# Fitting an antibody to a charged surface on a GIY-YIG domain

A protein surface that mixes acidic and basic side chains with small nonpolar groups poses an awkward chemical problem. Burying a charge costs its favorable interactions with water, so a binder must supply polar partners while also fitting closely against the nonpolar atoms nearby. Here that surface belongs to a bacterial GIY-YIG domain-containing protein, and the binder is an antibody Fv.

Target sequence: MEVTVYILRCADGSYYTGLTKQDIEARVWEHNAAIYDGYTRHRLPVELVFTETYDRILDAIVRERQIKGWSRVKKQALIAMNYEGLPELSKNRSKRSG

Starting heavy-chain and light-chain sequences: VH: QVQLQESGAEVMKPGASVKISCKATGYTSNGNPTEWVKQRPGHGLEWIGEINLLSGKTYYNEKFKGKATFTADTSSNTAYMQLSSLTSEDSAVYYCARGDGDDTYWGQGTTLTVSS VL: DIELTQSPATLSVTPGDSVSLSCRASQSVDKDLHWYQQKSHESPRLLIKYATTRVSGIPSRFSGSGSGTDFTLSINSVETEDFGMYFCQQIGDDPLTFGGGTKLEIK

Co-folded model of the target and the binder:
């Protein structure tokens, strides 16, 4: 079973950390489609900026909680190290921002 | 750039229904909802609700449930708001608005007059 | 519903004056507050998003501050094109709500 821990950059510049068993591209689409009436709904659009995959859900949960507790600087450092590994939809070359 | 064009002014009788359109042109941000706002003199601005054109997902101000119904045509990038059972309280200017991640664009407004 | 109270209702000033417009929320909305300008016979225009972030193209004389329940829009050295209505909007909780507005007019 594959579990993805991810970080989204929100429209207000804040970061959202989550995890998912579904395809990460589908998960990001659901955030931007306002399927979730939560944190990101009022901070759209969101951009995928980090992923890590795990075989065991417990390892993913531990990691996700760890990242949520990090300072902004630590999150930014993690994002910078993992930029080249992001899915195509996550790259910040979107035409919709101009 | 994004521009929002609303349908033209309407004069309606009480009890009728009206459908207002909001067509977006230019670059499209698929993650930004189309918001609907009512403006009457002396009542300020009231949020009616929103529709996400990616999913058709809607959120309504409870005050307007049963009055307003949102739909969208994603192929034409057009959102619609239907107002039912019109009364004089529905006479107002109706705006649609939609962001692109940096700015928010507003339609020109649709003036609705409900009179007998 | 979250109520937004704007004060003053009307602000009469001479071009070149600096002004502050107040928006107070009935409960915390964190930084989930936007400021709009609406000139006569025009649609609203977004000035400040998320309490403090100026939208691209908005003159630097406009600035926003505050969080929680107390918010301020400041206009440093008012220009003639700045006269009109100013509204705050909270986006922290449904239904989204607007303040009653402050009219900025020439003295």
């Amino acid at each position: 079973m594959e579990v993805t821990v991810y970080i989204l950059r929100c429209a207000d510049g804040s970061y959202y950390t989550g995890l998912t068993k579904q395809d990460i591209e589908a998960r990001v689409w659901e955030h931007n489609a306002a399927i979730y009436d939560g944190y990101t709904r009022h901070r759209l659009p969101v951009e995928l900026v980090f992923t890590e995959t795990y075989d065991r859900i417990l390892d993913a949960i531990v990691r996700e909680r760890q990242i949520k507790g990090w300072s902004r600087v630590k999150k930014q450092a993690l994002i910078a190290m993992n930029y080249e590994g992001l899915p195509e939809l996550s790259k910040n070359r979107s035409k919709r921002s101009g | 750039q994004v521009q929002l064009q609303e349908s033209g002014a309407e004069v309606m009788k009480p009890g009728a229904s009206v459908k207002i359109s909001c067509k977006a042109t230019g670059y499209t941000s698929n993650g930004n909802p189309t918001e609907w706002v009512k403006q009457r003199p002396g009542h300020g601005l009231e949020w009616i609700g929103e529709i996400n054109l990616l999913s058709g997902k809607t959120y309504y101000n409870e005050k307007f449930k049963g009055k307003a119904t949102f739909t969208a045509d994603t192929s034409s990038n057009t959102a619609y708001m239907q107002l039912s059972s019109l009364t004089s309280e529905d006479s107002a200017v109706y705006y649609c608005a939609r962001g692109d991640g940096d700015d928010t664009y507003w339609g020109q407004g649709t003036t609705l007059t409900v009179s007998s | 519903d979250i109520e937004l109270t704007q004060s003053p209702a009307t602000l009469s000033v001479t071009p070149g004056d600096s002004v502050s417009l107040s928006c107070r929320a009935s409960q915390s909305v964190d930084k989930d507050l936007h400021w709009y300008q609406q000139k006569s016979h025009e649609s609203p225009r977004l000035l400040i998003k998320y309490a403090t972030t100026r939208v691209s193209g908005i003159p630097s004389r406009f600035s926003g501050s505050g969080s929680g329940t107390d918010f301020t829009l400041s206009i440093n050295s008012v220009e003639t094109e700045d006269f009109g209505m100013y509204f705050c909007q909270q986006i922290g909780d449904d239904p989204l709500t607007f303040g009653g507005g402050t009219k900025l007019e020439i003295k």

Residues are numbered sequentially along each chain, not by an antibody convention. All structures and binding changes are predictions of a computational model, not observations.

## The third loops and their neighbors

The first variant combines heavy-chain G99K and G101F with light-chain G92H. Of these glycines, only Gly101 reaches the target, grazing Pro45. With these replacements, predicted binding holds steady, and the starting design is kept. Heavy-chain Phe101 rests on target Ala11 and Pro45, light-chain His92 brushes target His42, and the lysine finds no lasting partner. A neutral sum can conceal opposing effects.

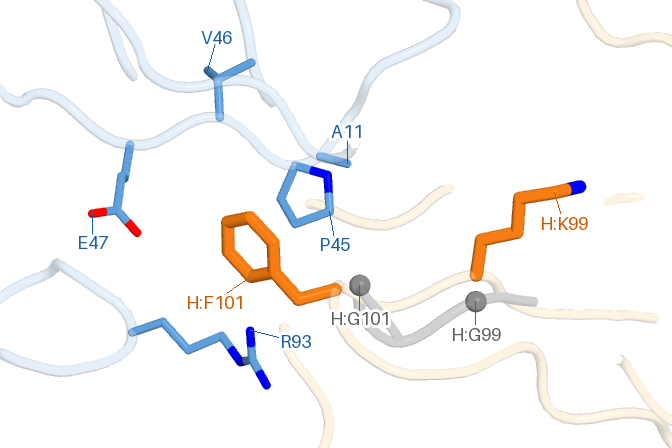
Heavy-chain G101F and G99K, with old side chains in gray, new ones in orange, and target residues including Ala11, Pro45, Val46 and Glu47 in blue. The close-ups each come from a single predicted structure, whose polar contacts are dashed; a bond that most other predictions lack is treated as absent in the text.

Next come heavy-chain Y59V and D100E with light-chain D32N. Heavy-chain Tyr59 hydrogen-bonds to the backbone of target Ala34 and lies against Asp37 and Arg41. Light-chain Asp32 forms a salt bridge with target Arg43, while heavy-chain Asp100 has no regular partner. The variant's affinity is estimated to be far lower than that of the starting design. No reliable bound arrangement emerges. Losing both the tyrosine's contacts and a charge pair is a plausible cause, although the effects cannot be separated.

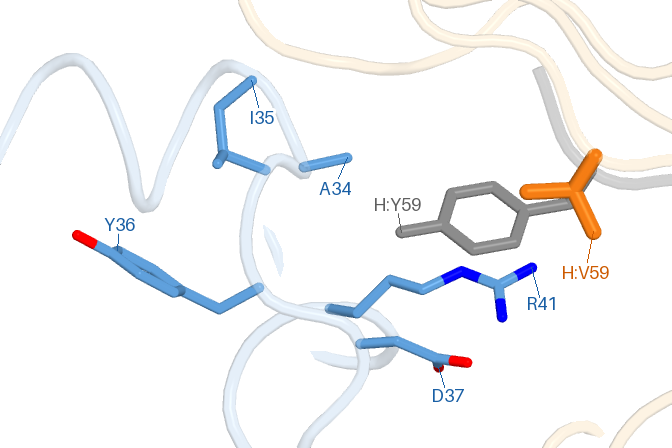
Heavy-chain Y59V with target Ala34, Asp37 and Arg41.

Light-chain Y50R, I91H and G92H are tried together. Tyr50 lies against target Asp12 and hydrogen-bonds to the backbone of His42, Ile91 bonds to that histidine through its own backbone, and Gly92 makes no lasting contact. The model says these replacements strengthen the interface, and all three are carried forward. Light-chain Arg50 forms a salt bridge with target Asp12 and contacts Ser14. His91 keeps the backbone bond, hydrogen-bonds to target Asp12 and leans on Arg43, whereas His92 only skims the target. Elsewhere, light-chain Lys49 and Asp94 gain hydrogen bonds to the target's Ala11 backbone and His42, respectively. Giving Asp12 complementary partners probably helps, but no single replacement can take the credit.

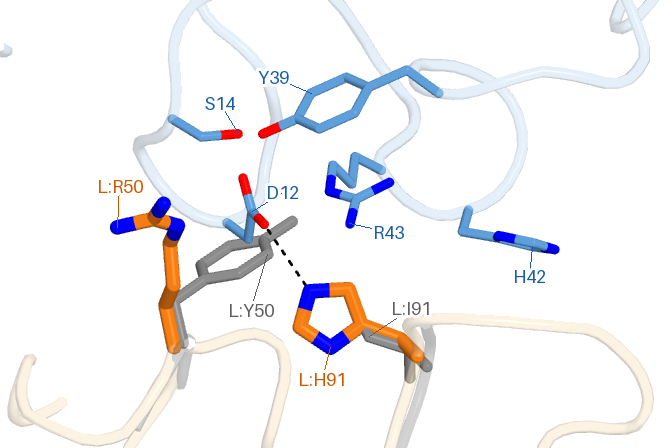
Light-chain Y50R and I91H with target Asp12, Ser14, His42 and Arg43.

Heavy-chain G101F now returns alone, replacing a glycine that lightly touches target Ala11 and Pro45. In simulations of the complex, this variant is predicted to bind far more favorably than the best design so far, and it is adopted. The phenylalanine spreads across target Arg9, Cys10, Ala11, Pro45, Val46 and Glu47, probably burying surface that glycine leaves open. Even charged residues offer carbon atoms for a ring to cover. Its earlier appearance brings no net predicted gain, perhaps because heavy-chain G99K offsets it or because it needs the revised light chain.

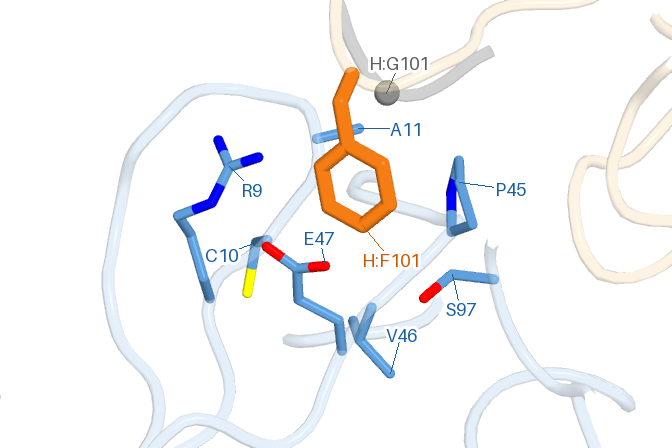
Heavy-chain G101F with target Arg9 through Ala11 and Pro45 through Glu47.

## Around target Ala34 and His42

Light-chain D93Q removes a charge from a residue that just reaches target His42. It is predicted to leave the antibody an equally good binder and is not retained. Glutamine makes the same glancing contact, while light-chain Leu96 loses its packing against that histidine. The charge here seems to matter little.

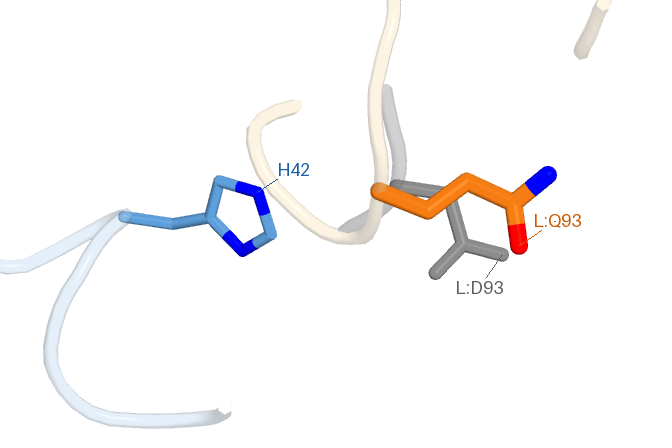
Light-chain D93Q beside target His42.

Heavy-chain S29F and K57L are combined with light-chain V55I. Only Lys57 approaches the target, brushing Ala33 and Ala34. With these replacements, computed binding is about unchanged, and the design stays as it is. Heavy-chain Leu57 settles against target Ile35, the other two positions remain unengaged, and light-chain Leu96 again slips off target His42. An added nonpolar contact does not guarantee a net gain.

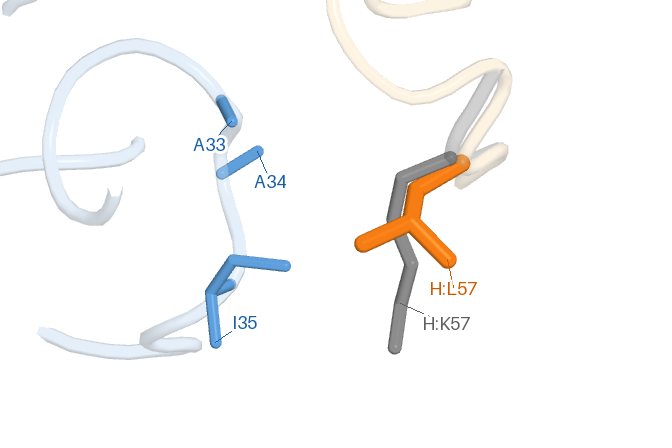
Heavy-chain K57L with target Ala33, Ala34 and Ile35.

Heavy-chain Y59N changes only the tyrosine that bonds to the target's Ala34 backbone and covers Asp37 and Arg41. The variant's estimated affinity is lower than that of the best design so far. Asparagine hardly reaches target Arg41 and His42, and the salt bridge from heavy-chain Glu50 to Arg41 disappears, although heavy-chain Lys57 takes up a bond to the Ala34 backbone. This suggests that tyrosine supplies more than a hydrogen bond: its ring may hold the arginine in place for charge pairing.

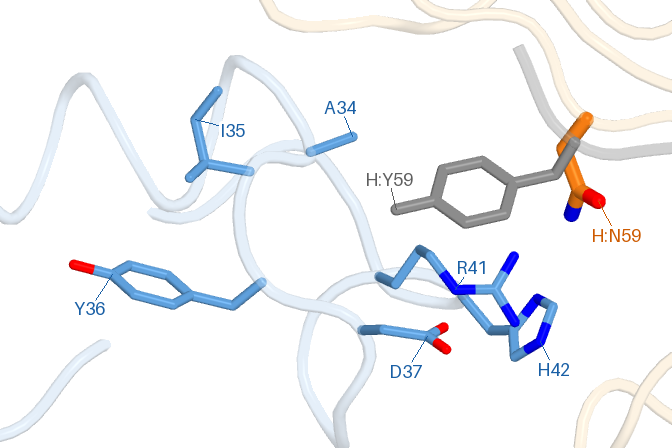
Heavy-chain Y59N with target Ala34, Asp37, Arg41 and His42.

## The surface around target Pro45

Heavy-chain D100Y replaces an aspartate that now grazes target Ala11 and Pro45. The model says this greatly weakens the interface. The antibody binds in a different arrangement, in which the tyrosine has no steady partner. The aspartate's sparse contacts do not explain such a loss; it may support the loop's shape, or there may be no room for a ring.

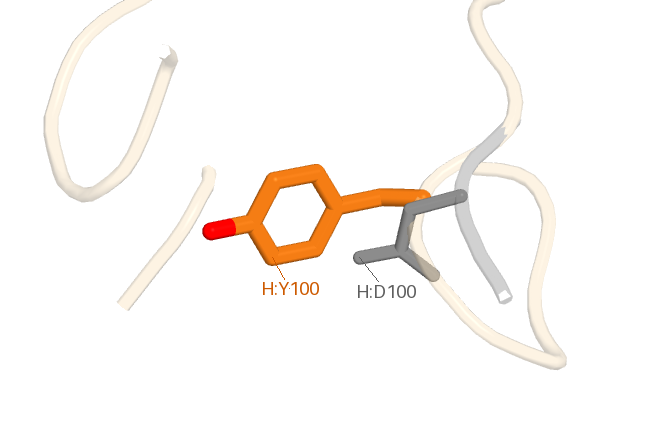
Close-up of heavy-chain D100Y.

Heavy-chain S29L, N32S and F101R come with light-chain D93P. Heavy-chain Phe101 covers the target patch around Ala11 and Pro45, heavy-chain Asn32 rests on that proline, and the other two positions make little or no contact. The variant is predicted to bind less favorably than the best design so far. Heavy-chain Arg101 gains a salt bridge to target Glu47, but sits against the like-charged Arg9 and loses most of the ring's packing. Heavy-chain Ser32 only brushes target Leu44 and Pro45. The new charge pair probably fails to repay the lost coverage, though the other replacements may contribute.

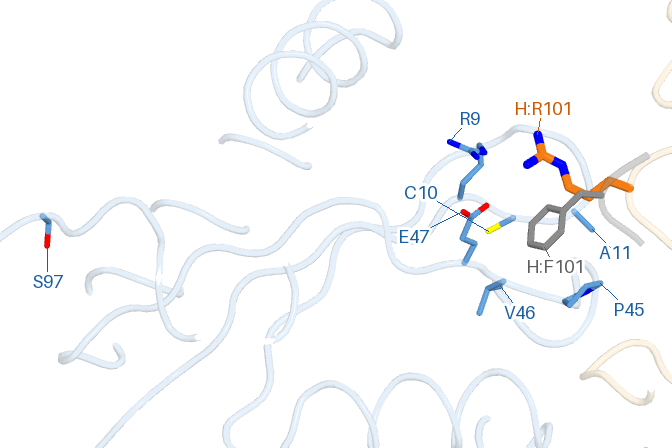
Heavy-chain F101R with target Arg9, Ala11, Pro45 and Glu47.

## The second heavy-chain loop and the seam between the chains

Heavy-chain P33I and N52W are joined by light-chain K49H. The proline rests on target Leu44, and the asparagine bonds to the backbone of target Asn32 while contacting Ala33 and Ala34. The lysine bonds to the target's Ala11 backbone and lies against Asp12. These replacements are expected to leave the antibody a far weaker binder. The model cannot place it with confidence. Backbone hydrogen bonds demand precise reach, which tryptophan and histidine may be unable to reproduce here.

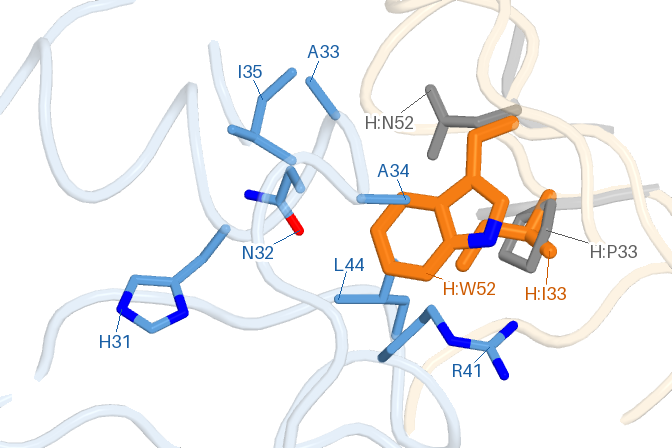
Heavy-chain N52W and P33I with target Asn32, Ala33, Ala34 and Leu44.

Another variant carries heavy-chain L54Y with light-chain H34Y and L96E. Heavy-chain Leu54 nestles against target Trp29, Asn32 and Ala33; light-chain His34 skims target Asp12, and light-chain Leu96 rests on target His42. With these replacements, predicted binding weakens sharply. There is no dependable complex to inspect. The larger rings might crowd the interface, and glutamate might bury a charge where leucine offers a nonpolar surface.

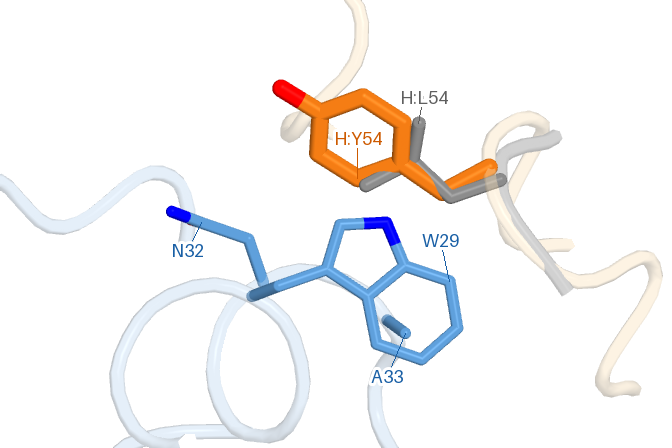
Heavy-chain L54Y with target Trp29, Asn32 and Ala33.

Heavy-chain G99D accompanies light-chain D94G and L96F. The glycine grazes target Leu44 and Pro45, and the leucine contacts target His42. Light-chain Asp94 pairs with target Arg41 and hydrogen-bonds to His42, though it lies near the like-charged Asp37. The variant's affinity is estimated to be far below that of the best design so far. Its placement is uncertain, so crowding and lost polar contacts are only candidate explanations. Both variants that replace Leu96 fare badly, but neither isolates it.

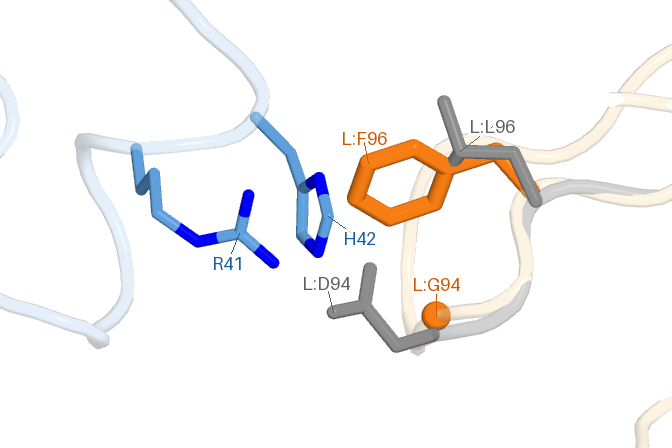
Light-chain D94G and L96F with target Arg41 and His42.

## The first heavy-chain loop and the third loops

Heavy-chain N30S, N32Y, P33T and D103N form the next variant. Heavy-chain Asn32 and Pro33 lie against target Pro45 and Leu44, respectively, while the other two have no regular partners. The model says the combination strengthens the interface, and all four are carried forward. The contacts do not explain why: the threonine only brushes target Ala34 and Leu44, and the other new residues make no lasting contact. An indirect effect on loop shape or overall charge is possible.

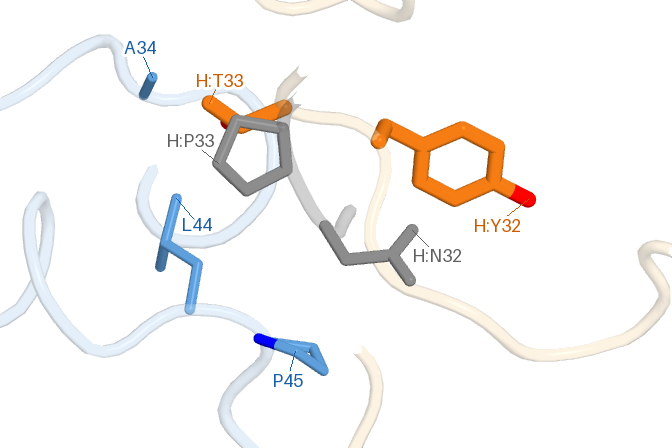
Heavy-chain P33T and N32Y with target Ala34, Leu44 and Pro45.

Heavy-chain D100R and F101Q are tested with light-chain D94L. Heavy-chain Asp100 skims target Ala11 and Pro45, which the phenylalanine covers along with Val46 and Glu47; light-chain Asp94 engages target Arg41 and His42. In simulations, this variant is predicted to bind far less favorably than the best design so far. It settles into no trustworthy arrangement. Losing the ring, reversing the adjacent charge and removing a polar partner could each contribute.

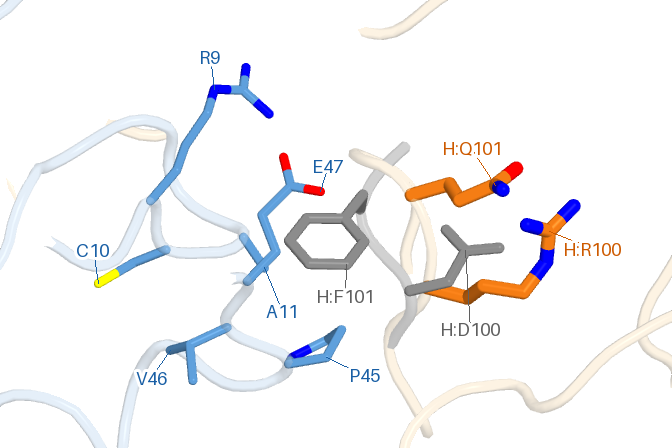
Heavy-chain F101Q and D100R with target Arg9, Ala11, Pro45 and Glu47.

Light-chain D94S alone probes the aspartate that engages target Arg41 and His42 near Asp37. It is predicted to leave the antibody about as good a binder, and aspartate stays. Serine hydrogen-bonds to target Arg41, and heavy-chain Trp47 gains contact with target His42. These contacts, with relief from repulsion by Asp37, may balance what is lost. Removal of this salt bridge is therefore unlikely, by itself, to explain the variants containing D94G or D94L.

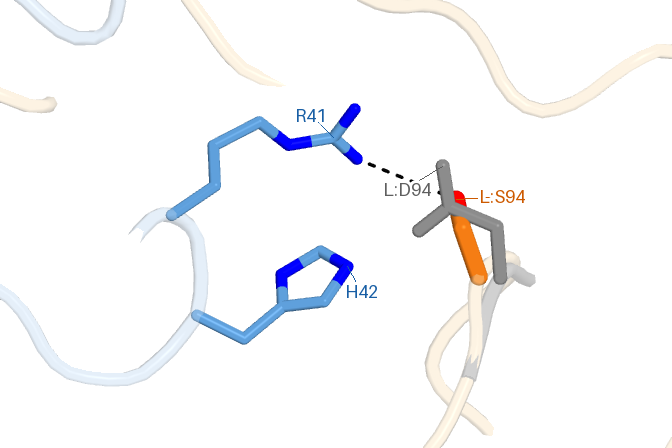
Light-chain D94S with target Arg41 and His42.

Heavy-chain D100R and F101R are combined with light-chain R50H and H91W. The old heavy-chain pair faces target Ala11 and Pro45. Light-chain Arg50 and His91 both bond to target Asp12, and the histidine also rests on target His42 and Arg43. With these replacements, computed binding weakens greatly. No convincing complex results. A likely reason is that the aromatic packing and the polar network around Asp12 are disturbed at once.

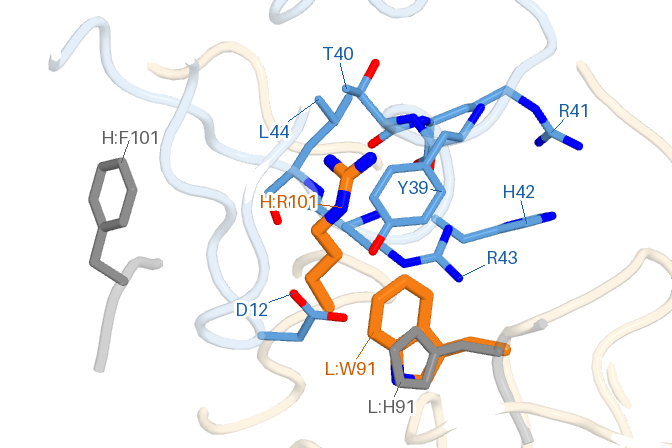
Heavy-chain F101R and light-chain H91W with target Asp12, His42, Arg43 and Leu44.

Heavy-chain G31Y and L54I come with light-chain H92Y. The leucine lies against target Trp29 and Ala33, while the glycine and histidine just reach target Pro45 and Arg43, respectively. The variant's affinity is estimated to be lower than that of the best design so far. Isoleucine keeps the Trp29 contact but loses Ala33, and neither tyrosine finds substantial contact. Branching nearer the backbone may make isoleucine a poorer fit, although the tyrosines could share responsibility.

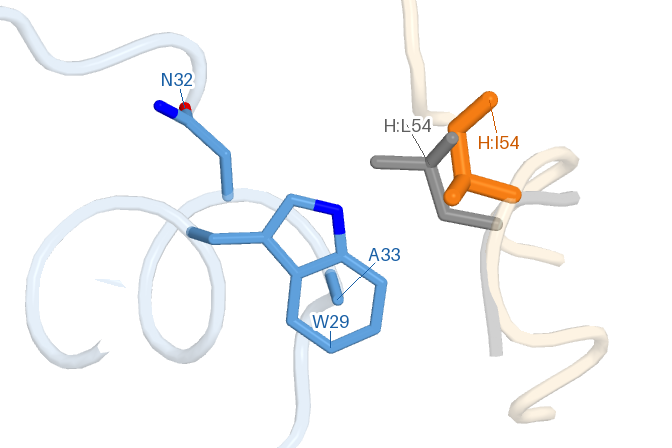
Heavy-chain L54I with target Trp29, Asn32 and Ala33.

## The whole interface

The best design overall carries heavy-chain N30S, N32Y, P33T, G101F and D103N with light-chain Y50R, I91H and G92H. It is predicted to bind far better than the starting design, with a confidently modelled interface.

Final sequences: VH: QVQLQESGAEVMKPGASVKISCKATGYTSSGYTTEWVKQRPGHGLEWIGEINLLSGKTYYNEKFKGKATFTADTSSNTAYMQLSSLTSEDSAVYYCARGDFDNTYWGQGTTLTVSS VL: DIELTQSPATLSVTPGDSVSLSCRASQSVDKDLHWYQQKSHESPRLLIKRATTRVSGIPSRFSGSGSGTDFTLSINSVETEDFGMYFCQQHHDDPLTFGGGTKLEIK

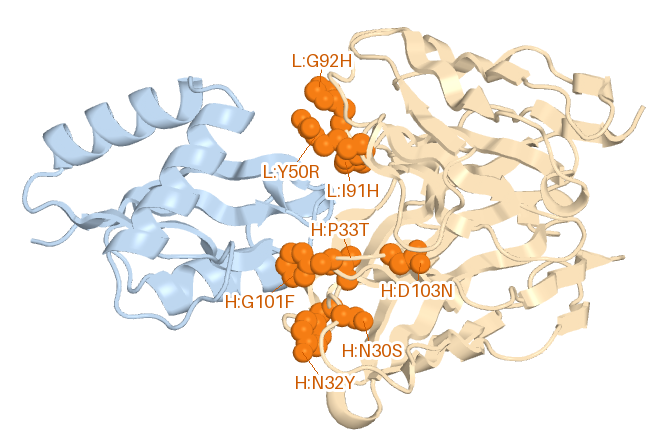
The final complex, with the target pale blue, the binder pale orange, and side chains that differ from the start as orange spheres.

The predictions favor aromatic coverage at two heavy-chain positions, each supported by a single replacement. Phe101 covers the target patch formed by Ala11, Pro45, Val46 and Glu47, while Tyr59 lies over target Asp37 and Arg41 and bonds to the Ala34 backbone.

The favored design also gives the target's charges complementary partners: light-chain Arg50 and His91 for Asp12, light-chain Asp32 for Arg43, and heavy-chain Glu50 for Arg41. Light-chain position 94 serves that last arginine about equally well with aspartate or serine. Heavy-chain Asn52 and Ser55 and light-chain Lys49 hydrogen-bond to the target backbone, while leucines at heavy-chain 54 and light-chain 96 cover target Trp29 and His42. Most of these assignments rest on modelled contacts and combined replacements, so they are less certain.

The predictions argue against trading Tyr59 for a small side chain or placing tyrosine at heavy-chain position 100, where aspartate is the safest choice. More tentatively, they discourage polar or charged substitutes for Phe101, even one that gains a salt bridge, and extra bulk where a smaller side chain already fits.